A helical minibinder against alkylmercury lyase

The surface that the binder covers on its target, an alkylmercury lyase from Actinomycetota, has two parts. One is a proline followed by a short stretch of helix bearing a leucine and an arginine. The other is a loop that mixes nonpolar and charged side chains.

Target sequence, possibly one domain of the protein: MNAPRRDPGVQILHVPDCPLVERLRLLLEECMAEIGTNERVDVLVGDYPSPTLLIDGIDVASGEPIRDGASCRLDLPTRTQILGALTGGREGRRARRAD

Starting binder, 90 residues: SEERRRRLLRRMARSHKRSLERIIRRQVRLRRRYRFDKKAQEIHLRLVRKVMELRELLEKEPSEEIIDRMERTMAEIISLFDELEREVKQ

The two are predicted to dock like this:
């Protein structure tokens, strides 16, 4: 949990011309369809570790908050990691909203 | 038999998948320890493109041709990774 905001979300962060971003987007879309979610996916281009999938502020592949600065990576989140993060984040967002 | 041949090819493909997983873990360690300057980032982009090629080959039904292409692609990945390591460690 990074910030005390009530609207965490699903974000893809990448540098311009990142060759792996489309593979990540497709995998995420498949996982979202599998669990039936229509959450908005924000795509941010900038000086980030690339590509990064953030769910509720956590880098799904590493389980840690995002690091500063552009860097290239080969470690994409697995289907299992994405599904777990989408399911866990969804429950957490709903619980916080209900409060 | 054809079924025995297919099982052998699938075993070879699984071995290549494990090699790729080791390459990725090695890259993660380098990325966490070193900063990538412009030249290192250029080498890494070439490496990423080859990794994408290998991943696509791993998704196909293995054949002798597919296995041969995996091996050639892996040789290129290893060469690019060695080049990347030399660049980031200087």
């Amino acid at each position: 949990m990074n910030a005390p905001r009530r609207d965490p979300g699903v974000q893809i962060l990448h540098v311009p011309d990142c060759p792996l971003v489309e593979r990540l987007r497709l995998l995420l879309e498949e996982c979202m369809a599998e669990i039936g979610t229509n959450e908005r996916v924000d795509v941010l281009v900038g000086d980030y570790p690339s590509p990064t999938l953030l769910i509720d502020g956590i880098d799904v592949a590493s389980g840690e908050p995002i690091r500063d600065g552009a860097s290239c990576r080969l470690d994409l989140p697995t289907r299992t990691q994405i599904l777990g993060a989408l399911t866990g984040g969804r429950e957490g967002r709903r619980a916080r909203r209900a409060d | 038999s054809e079924e025995r041949r297919r099982r052998l090819l699938r075993r070879m493909a699984r071995s290549h998948k494990r090699s790729l997983e080791r390459i990725i873990r090695r890259q993660v360690r380098l990325r966490r320890r070193y900063r990538f300057d412009k030249k290192a980032q250029e080498i890494h982009l070439r490496l990423v493109r080859k990794v994408m090629e290998l991943r696509e080959l791993l998704e196909k039904e293995p054949s002798e041709e597919i296995i041969d292409r995996m091996e050639r692609t892996m040789a290129e990945i290893i060469s690019l990774f060695d080049e990347l390591e030399r660049e980031v460690k200087q």

The binder's first helix lies along the target loop from Ser71 to Asp75, while its second helix spans that loop and the target's Pro19, Leu20 and Arg23. All structures and effects here are computed predictions, and none is measured. Each trial makes one swap in the running best, which begins as the starting binder.

Is the R55L variant a weaker or stronger partner for the target? Result: stronger, the prediction suggests, and it becomes the running best. Arg55, on the binder's second helix, hydrogen bonds to the backbone of target Leu74 but lies against target Arg23, another positive charge. Leucine gives up the bond and still touches Arg23, so relief from repulsion may explain the gain. Binder Leu47 also comes into contact with Leu74.

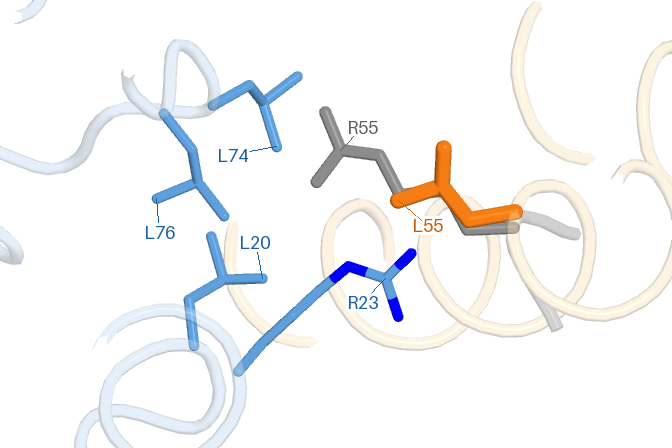
R55L near target Leu20, Arg23, Leu74 and Leu76, with the old side chain gray, the new one orange and target residues blue. Here and below, any dashes link polar atoms that lie close in one sampled model; some don't hold up in repeat predictions, and the text doesn't count them.

What would you expect from V48A? Result: expect stronger binding, and the swap is kept. Val48, on the second helix, touches target Pro19, Leu20 and Leu74, whereas alanine reaches only Pro19. Binder Arg49 now meets that proline, while Leu45 and Met52 leave it. Perhaps a smaller side chain lets the helix settle more comfortably.

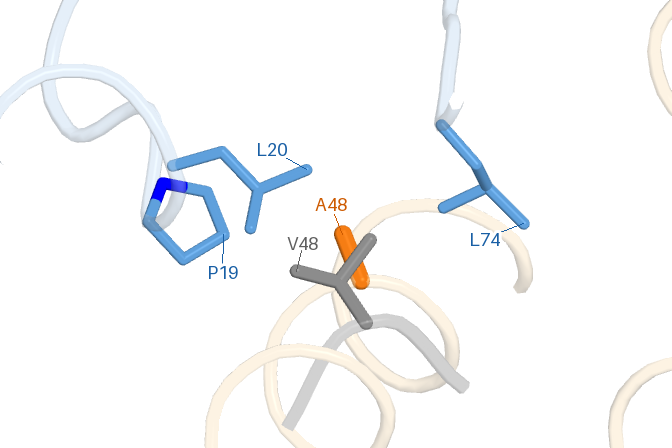
V48A with target Pro19, Leu20 and Leu74.

Does M52Q help, hurt or make no difference? Result: it is predicted to help, and is carried forward. Both side chains rest against target Leu20 from the second helix. Binder Leu45 regains Pro19, and binder Arg31 loses a hydrogen bond to the backbone of target Cys72. These contacts give no clear cause, though a polar group may suit the neighborhood of target Arg23.

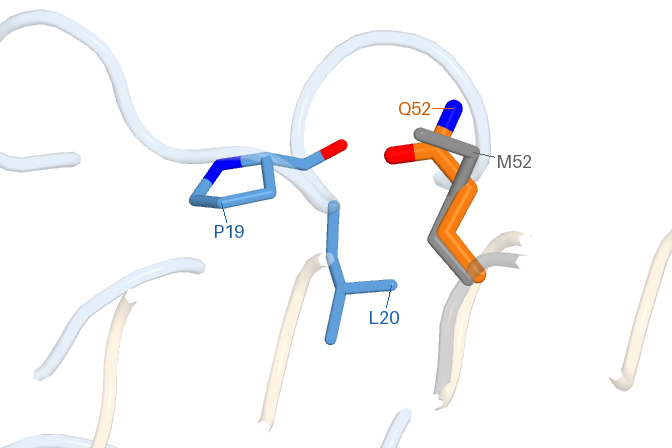
M52Q beside target Pro19 and Leu20.

Is L47Y bad news for binding? Result: yes, very bad news in the prediction, so Leu47 stays. This second-helix leucine makes a nonpolar contact with target Leu74. The tyrosine variant cannot be placed on the target with confidence, leaving its contacts unknown. A bulky ring may not fit where leucine does.

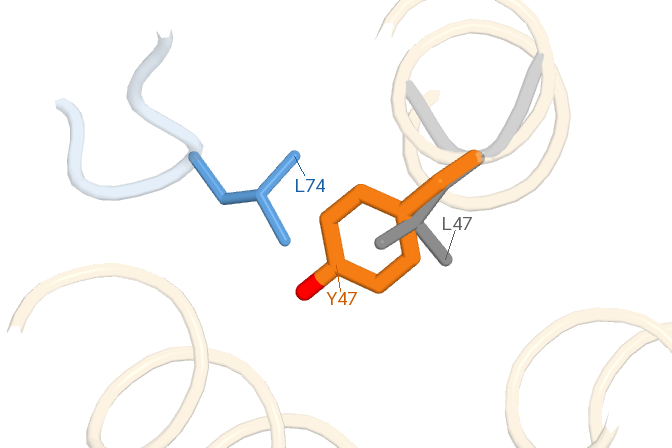
L47Y near target Leu74, overlaid on the earlier pose.

Is the V28E variant worse at binding than the running best? Result: no, they are predicted to be comparable, and valine is retained. Val28, on the first helix, touches target Asp75. Glutamate brings a second negative charge close to it, yet the expected repulsion carries no evident cost, which the contacts do not explain.

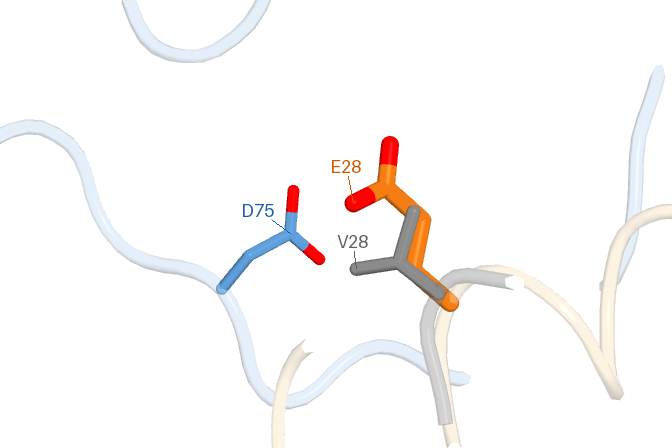
V28E next to target Asp75.

Is L45M harmful or helpful? Result: helpful, as modelled, and it joins the running best. Leucine and methionine both lean on target Pro19 from the second helix, and binder His44 loses a hydrogen bond to the backbone of target Arg73. The contacts show no obvious gain, but flexible methionine may follow the proline ring better.

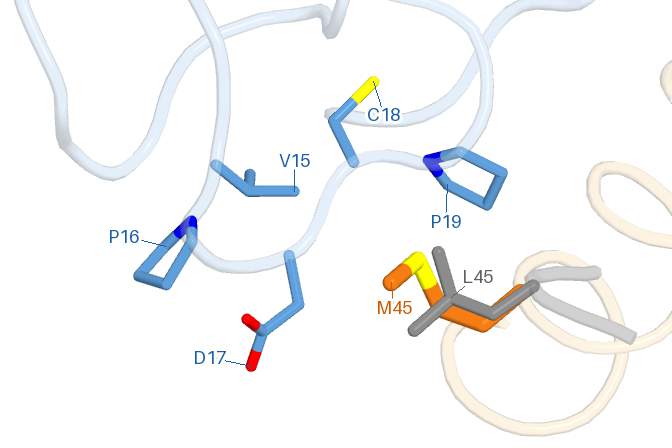
L45M with the target stretch from Val15 to Pro19.

Does E56F make a weaker or stronger partner? Result: weaker, by prediction, and it is dropped. Both side chains only graze target Arg23 from the second helix, and binder His44 recovers its bond to Arg73. Possibly glutamate offers a longer-range attraction to Arg23 that phenylalanine cannot.

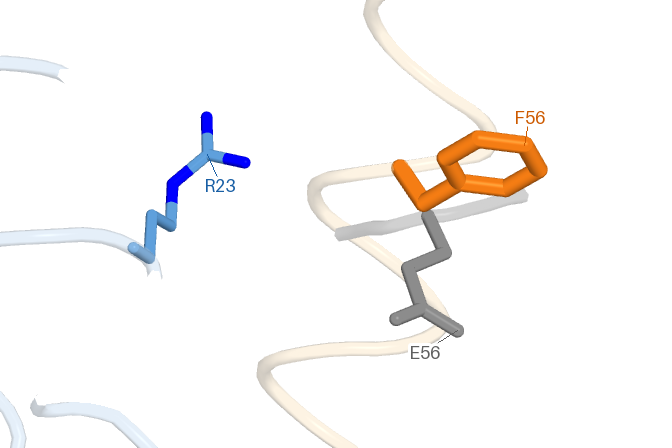
E56F near target Arg23.

What would you expect from L47K? Result: expect much weaker binding, so it is set aside. Lysine replaces the binder leucine that rests on target Leu74, and no dependable pose emerges. A charged, unbranched chain is plausibly a poor substitute at this nonpolar contact.

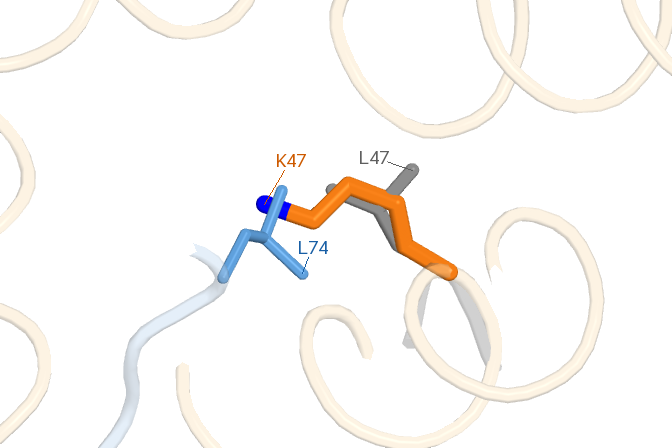
L47K beside target Leu74, overlaid on the earlier pose.

How would you rate L47I? Result: it is predicted to hurt badly, and leucine remains. Again the binder has no reliable placement. Isoleucine is as large and as nonpolar as leucine but branches nearer the backbone. Taken with tyrosine and lysine, this suggests that leucine's exact shape matters, whether for meeting target Leu74 or for supporting the binder's fold.

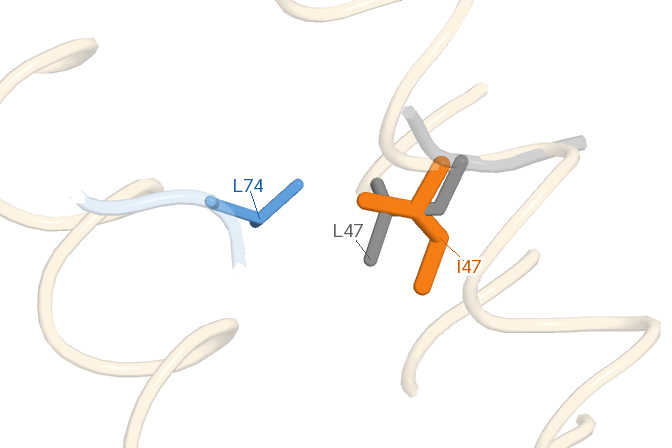
L47I with target Leu74, overlaid on the earlier pose.

Is V51D bad news for binding? Result: yes, the computed loss is large, and the swap is discarded. Val51, a helical turn beyond binder Leu47, also touches target Leu74. With aspartate the pose is too uncertain to read. Pressing a charge against a nonpolar side chain is probably costly, and aspartate also tends to destabilize helices.

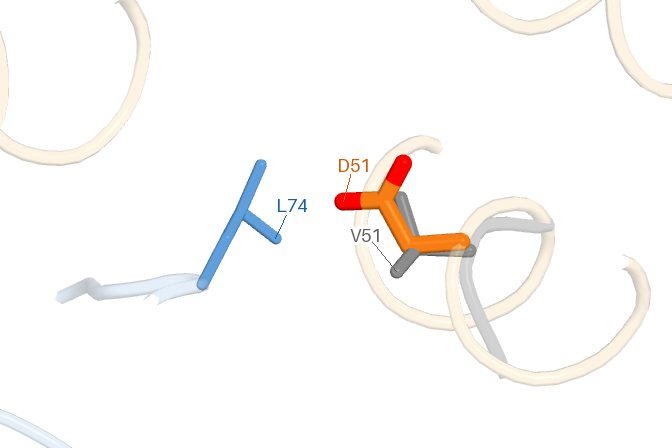
V51D near target Leu74, overlaid on the earlier pose.

Does the R31I variant bind worse than the running best? Result: yes, far worse in the prediction, so arginine stays. From the first helix, Arg31 forms a salt bridge with target Asp75, despite lying near the positive target Arg73. Isoleucine merely brushes Ser71 and Cys72. Binder Gln27 gains a hydrogen bond to the backbone of Leu74, and Gln52 now lies against Arg23, but these apparently cannot replace arginine's long, charged reach.

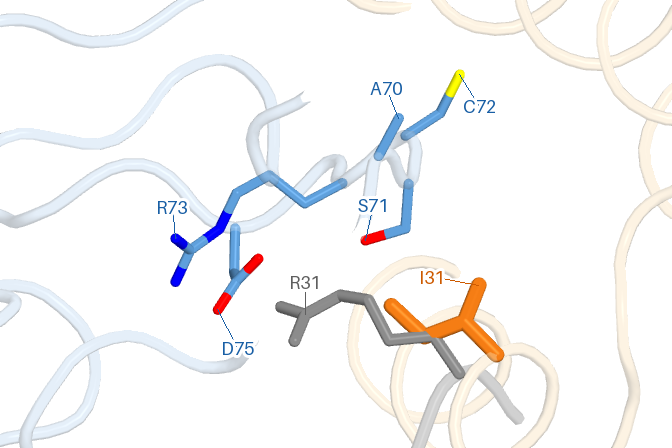
R31I with target Ser71, Cys72, Arg73 and Asp75.

Is R31N harmful or helpful? Result: harmful, as computed, and it is not kept. Asparagine also forfeits the salt bridge with target Asp75, but it touches target Cys72 and hydrogen bonds to its backbone. That may be why it loses less than isoleucine.

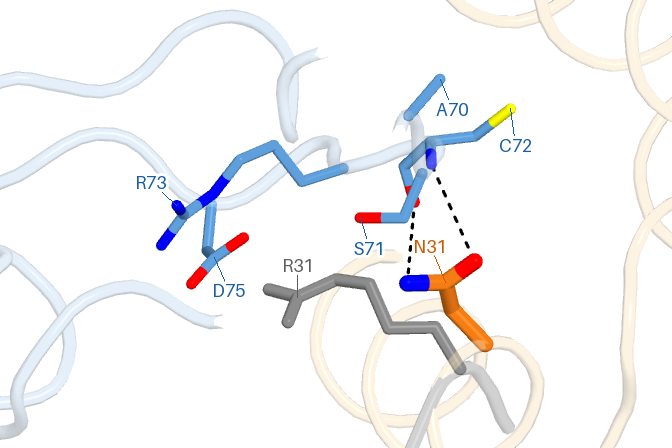
R31N beside target Cys72, Arg73 and Asp75.

Is the R49L variant a weaker or stronger partner? Result: much weaker, the prediction suggests, and Arg49 is retained. This second-helix arginine lies against target Pro19, but leucine meets target Arg23 instead as the whole binder shifts. Binder Val28, Ala48 and Leu55 lose their hold on Asp75, Pro19 and Arg23, respectively, while binder Arg31 and Tyr34 pick up Ser71 and Cys72. Arg49 may therefore help set the binder's position.

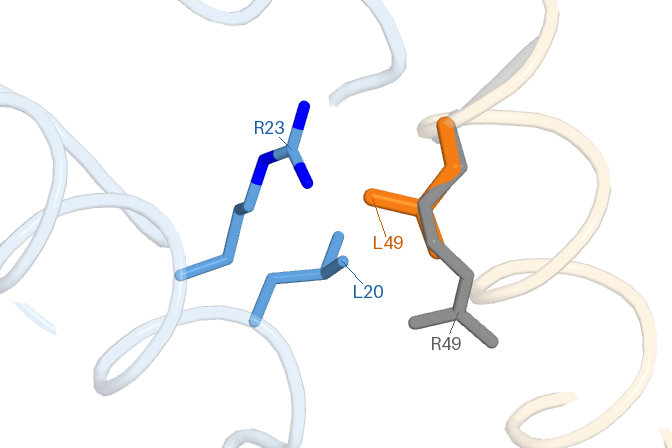
R49L with target Leu20 and Arg23, the old binder overlaid on the new pose.

What would you expect from R31K? Result: expect weaker binding, leaving the running best unchanged. Lysine keeps both the salt bridge with target Asp75 and the like-charge neighbor Arg73, and binder His44 gains a bond to Arg73's backbone. Charge alone thus seems insufficient. Arginine's longer reach and broad, flat tip may explain its advantage over all three replacements.

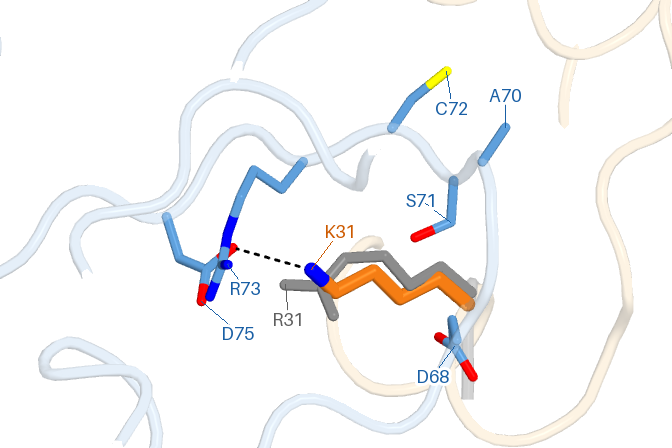
R31K near target Cys72, Arg73 and Asp75.

Does Q52E help, hurt or make no difference? Result: it is predicted to help, and is adopted. In the running best, binder Gln52 touches target Leu20 and hydrogen bonds to Arg23. Glutamate trades these contacts for a salt bridge with Arg23. It is nearly the same size, so the complementary charge is the likely source of the gain.

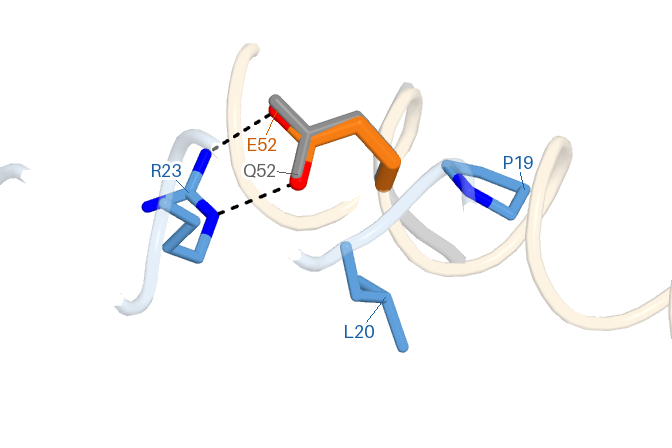
Q52E with target Pro19, Leu20 and Arg23.

Is Q27L bad news for binding? Result: yes, the predicted drop is steep, and glutamine stays. Gln27, on the first helix, hydrogen bonds to the backbone of target Cys72 and nestles against Arg73 and Leu74. The leucine variant yields no trustworthy pose. Its side chain cannot hydrogen bond, so the loop may lose an anchor.

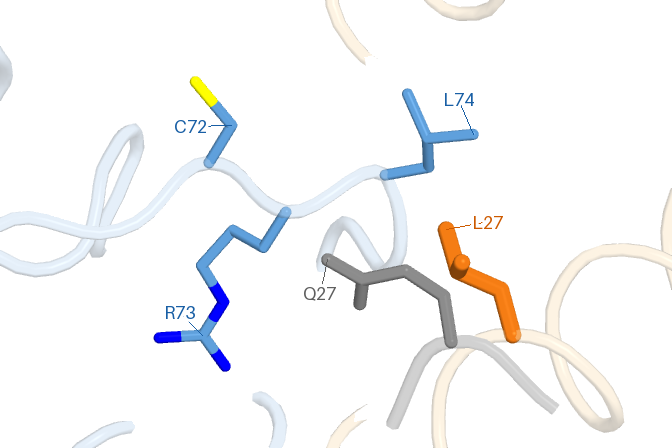
Q27L beside target Cys72, Arg73 and Leu74.

Is the Q41N variant worse at binding than the running best? Result: no, they are computed to be comparable, and Gln41 is kept. From the second helix it hydrogen bonds to the backbone of target Ala70 and touches Cys72. The shorter asparagine only skims Ser71 and Cys72, which suggests that this bond contributes little.

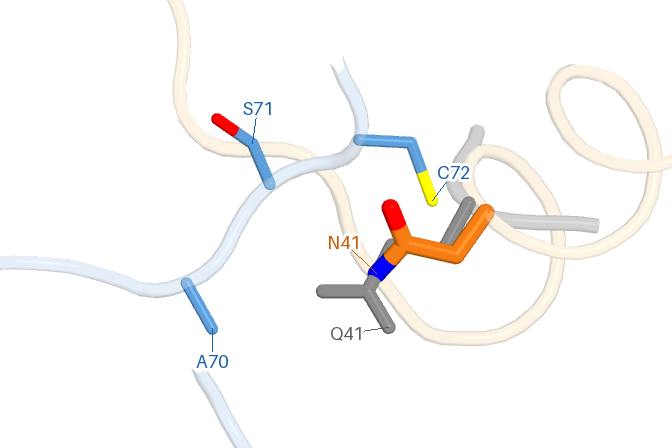
Q41N near target Ala70, Ser71 and Cys72.

The overall best design carries L45M, V48A, M52E (by way of glutamine) and R55L. Its interface is modelled with confidence, and it is predicted to bind far better than the starting binder.

Final binder: SEERRRRLLRRMARSHKRSLERIIRRQVRLRRRYRFDKKAQEIHMRLARKVEELLELLEKEPSEEIIDRMERTMAEIISLFDELEREVKQ

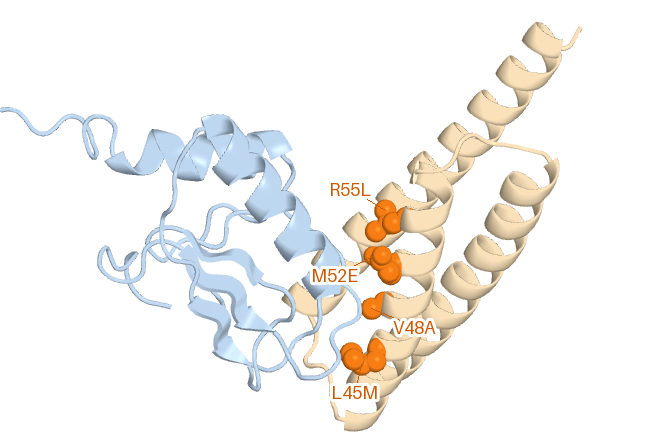
The final complex, with the target pale blue, the binder pale orange and side chains that differ from the start as orange spheres.

At the target's loop, the predictions favor a nonpolar cover for Leu74, supplied by binder Leu47 and Val51 alongside the untested Ile24. They also favor binder Gln27 bonding to the loop's backbone and Arg31 pairing with Asp75. Over target Pro19 they prefer flexible Met45, small Ala48 and long Arg49. Around target Arg23 they prefer acidic or neutral binder residues: Glu52 joins the untested Glu59 in salt bridging to it, with Glu56 nearby and Leu55 alongside.

Binder positions 28 and 41 tolerate the swaps tried. The predictions argue against a positive charge at binder position 55, an acid at 51, an aromatic ring at 56 and leucine at 27 or 49. They also warn against assuming that a close relative will do, since isoleucine at 47 and lysine at 31 both fall short.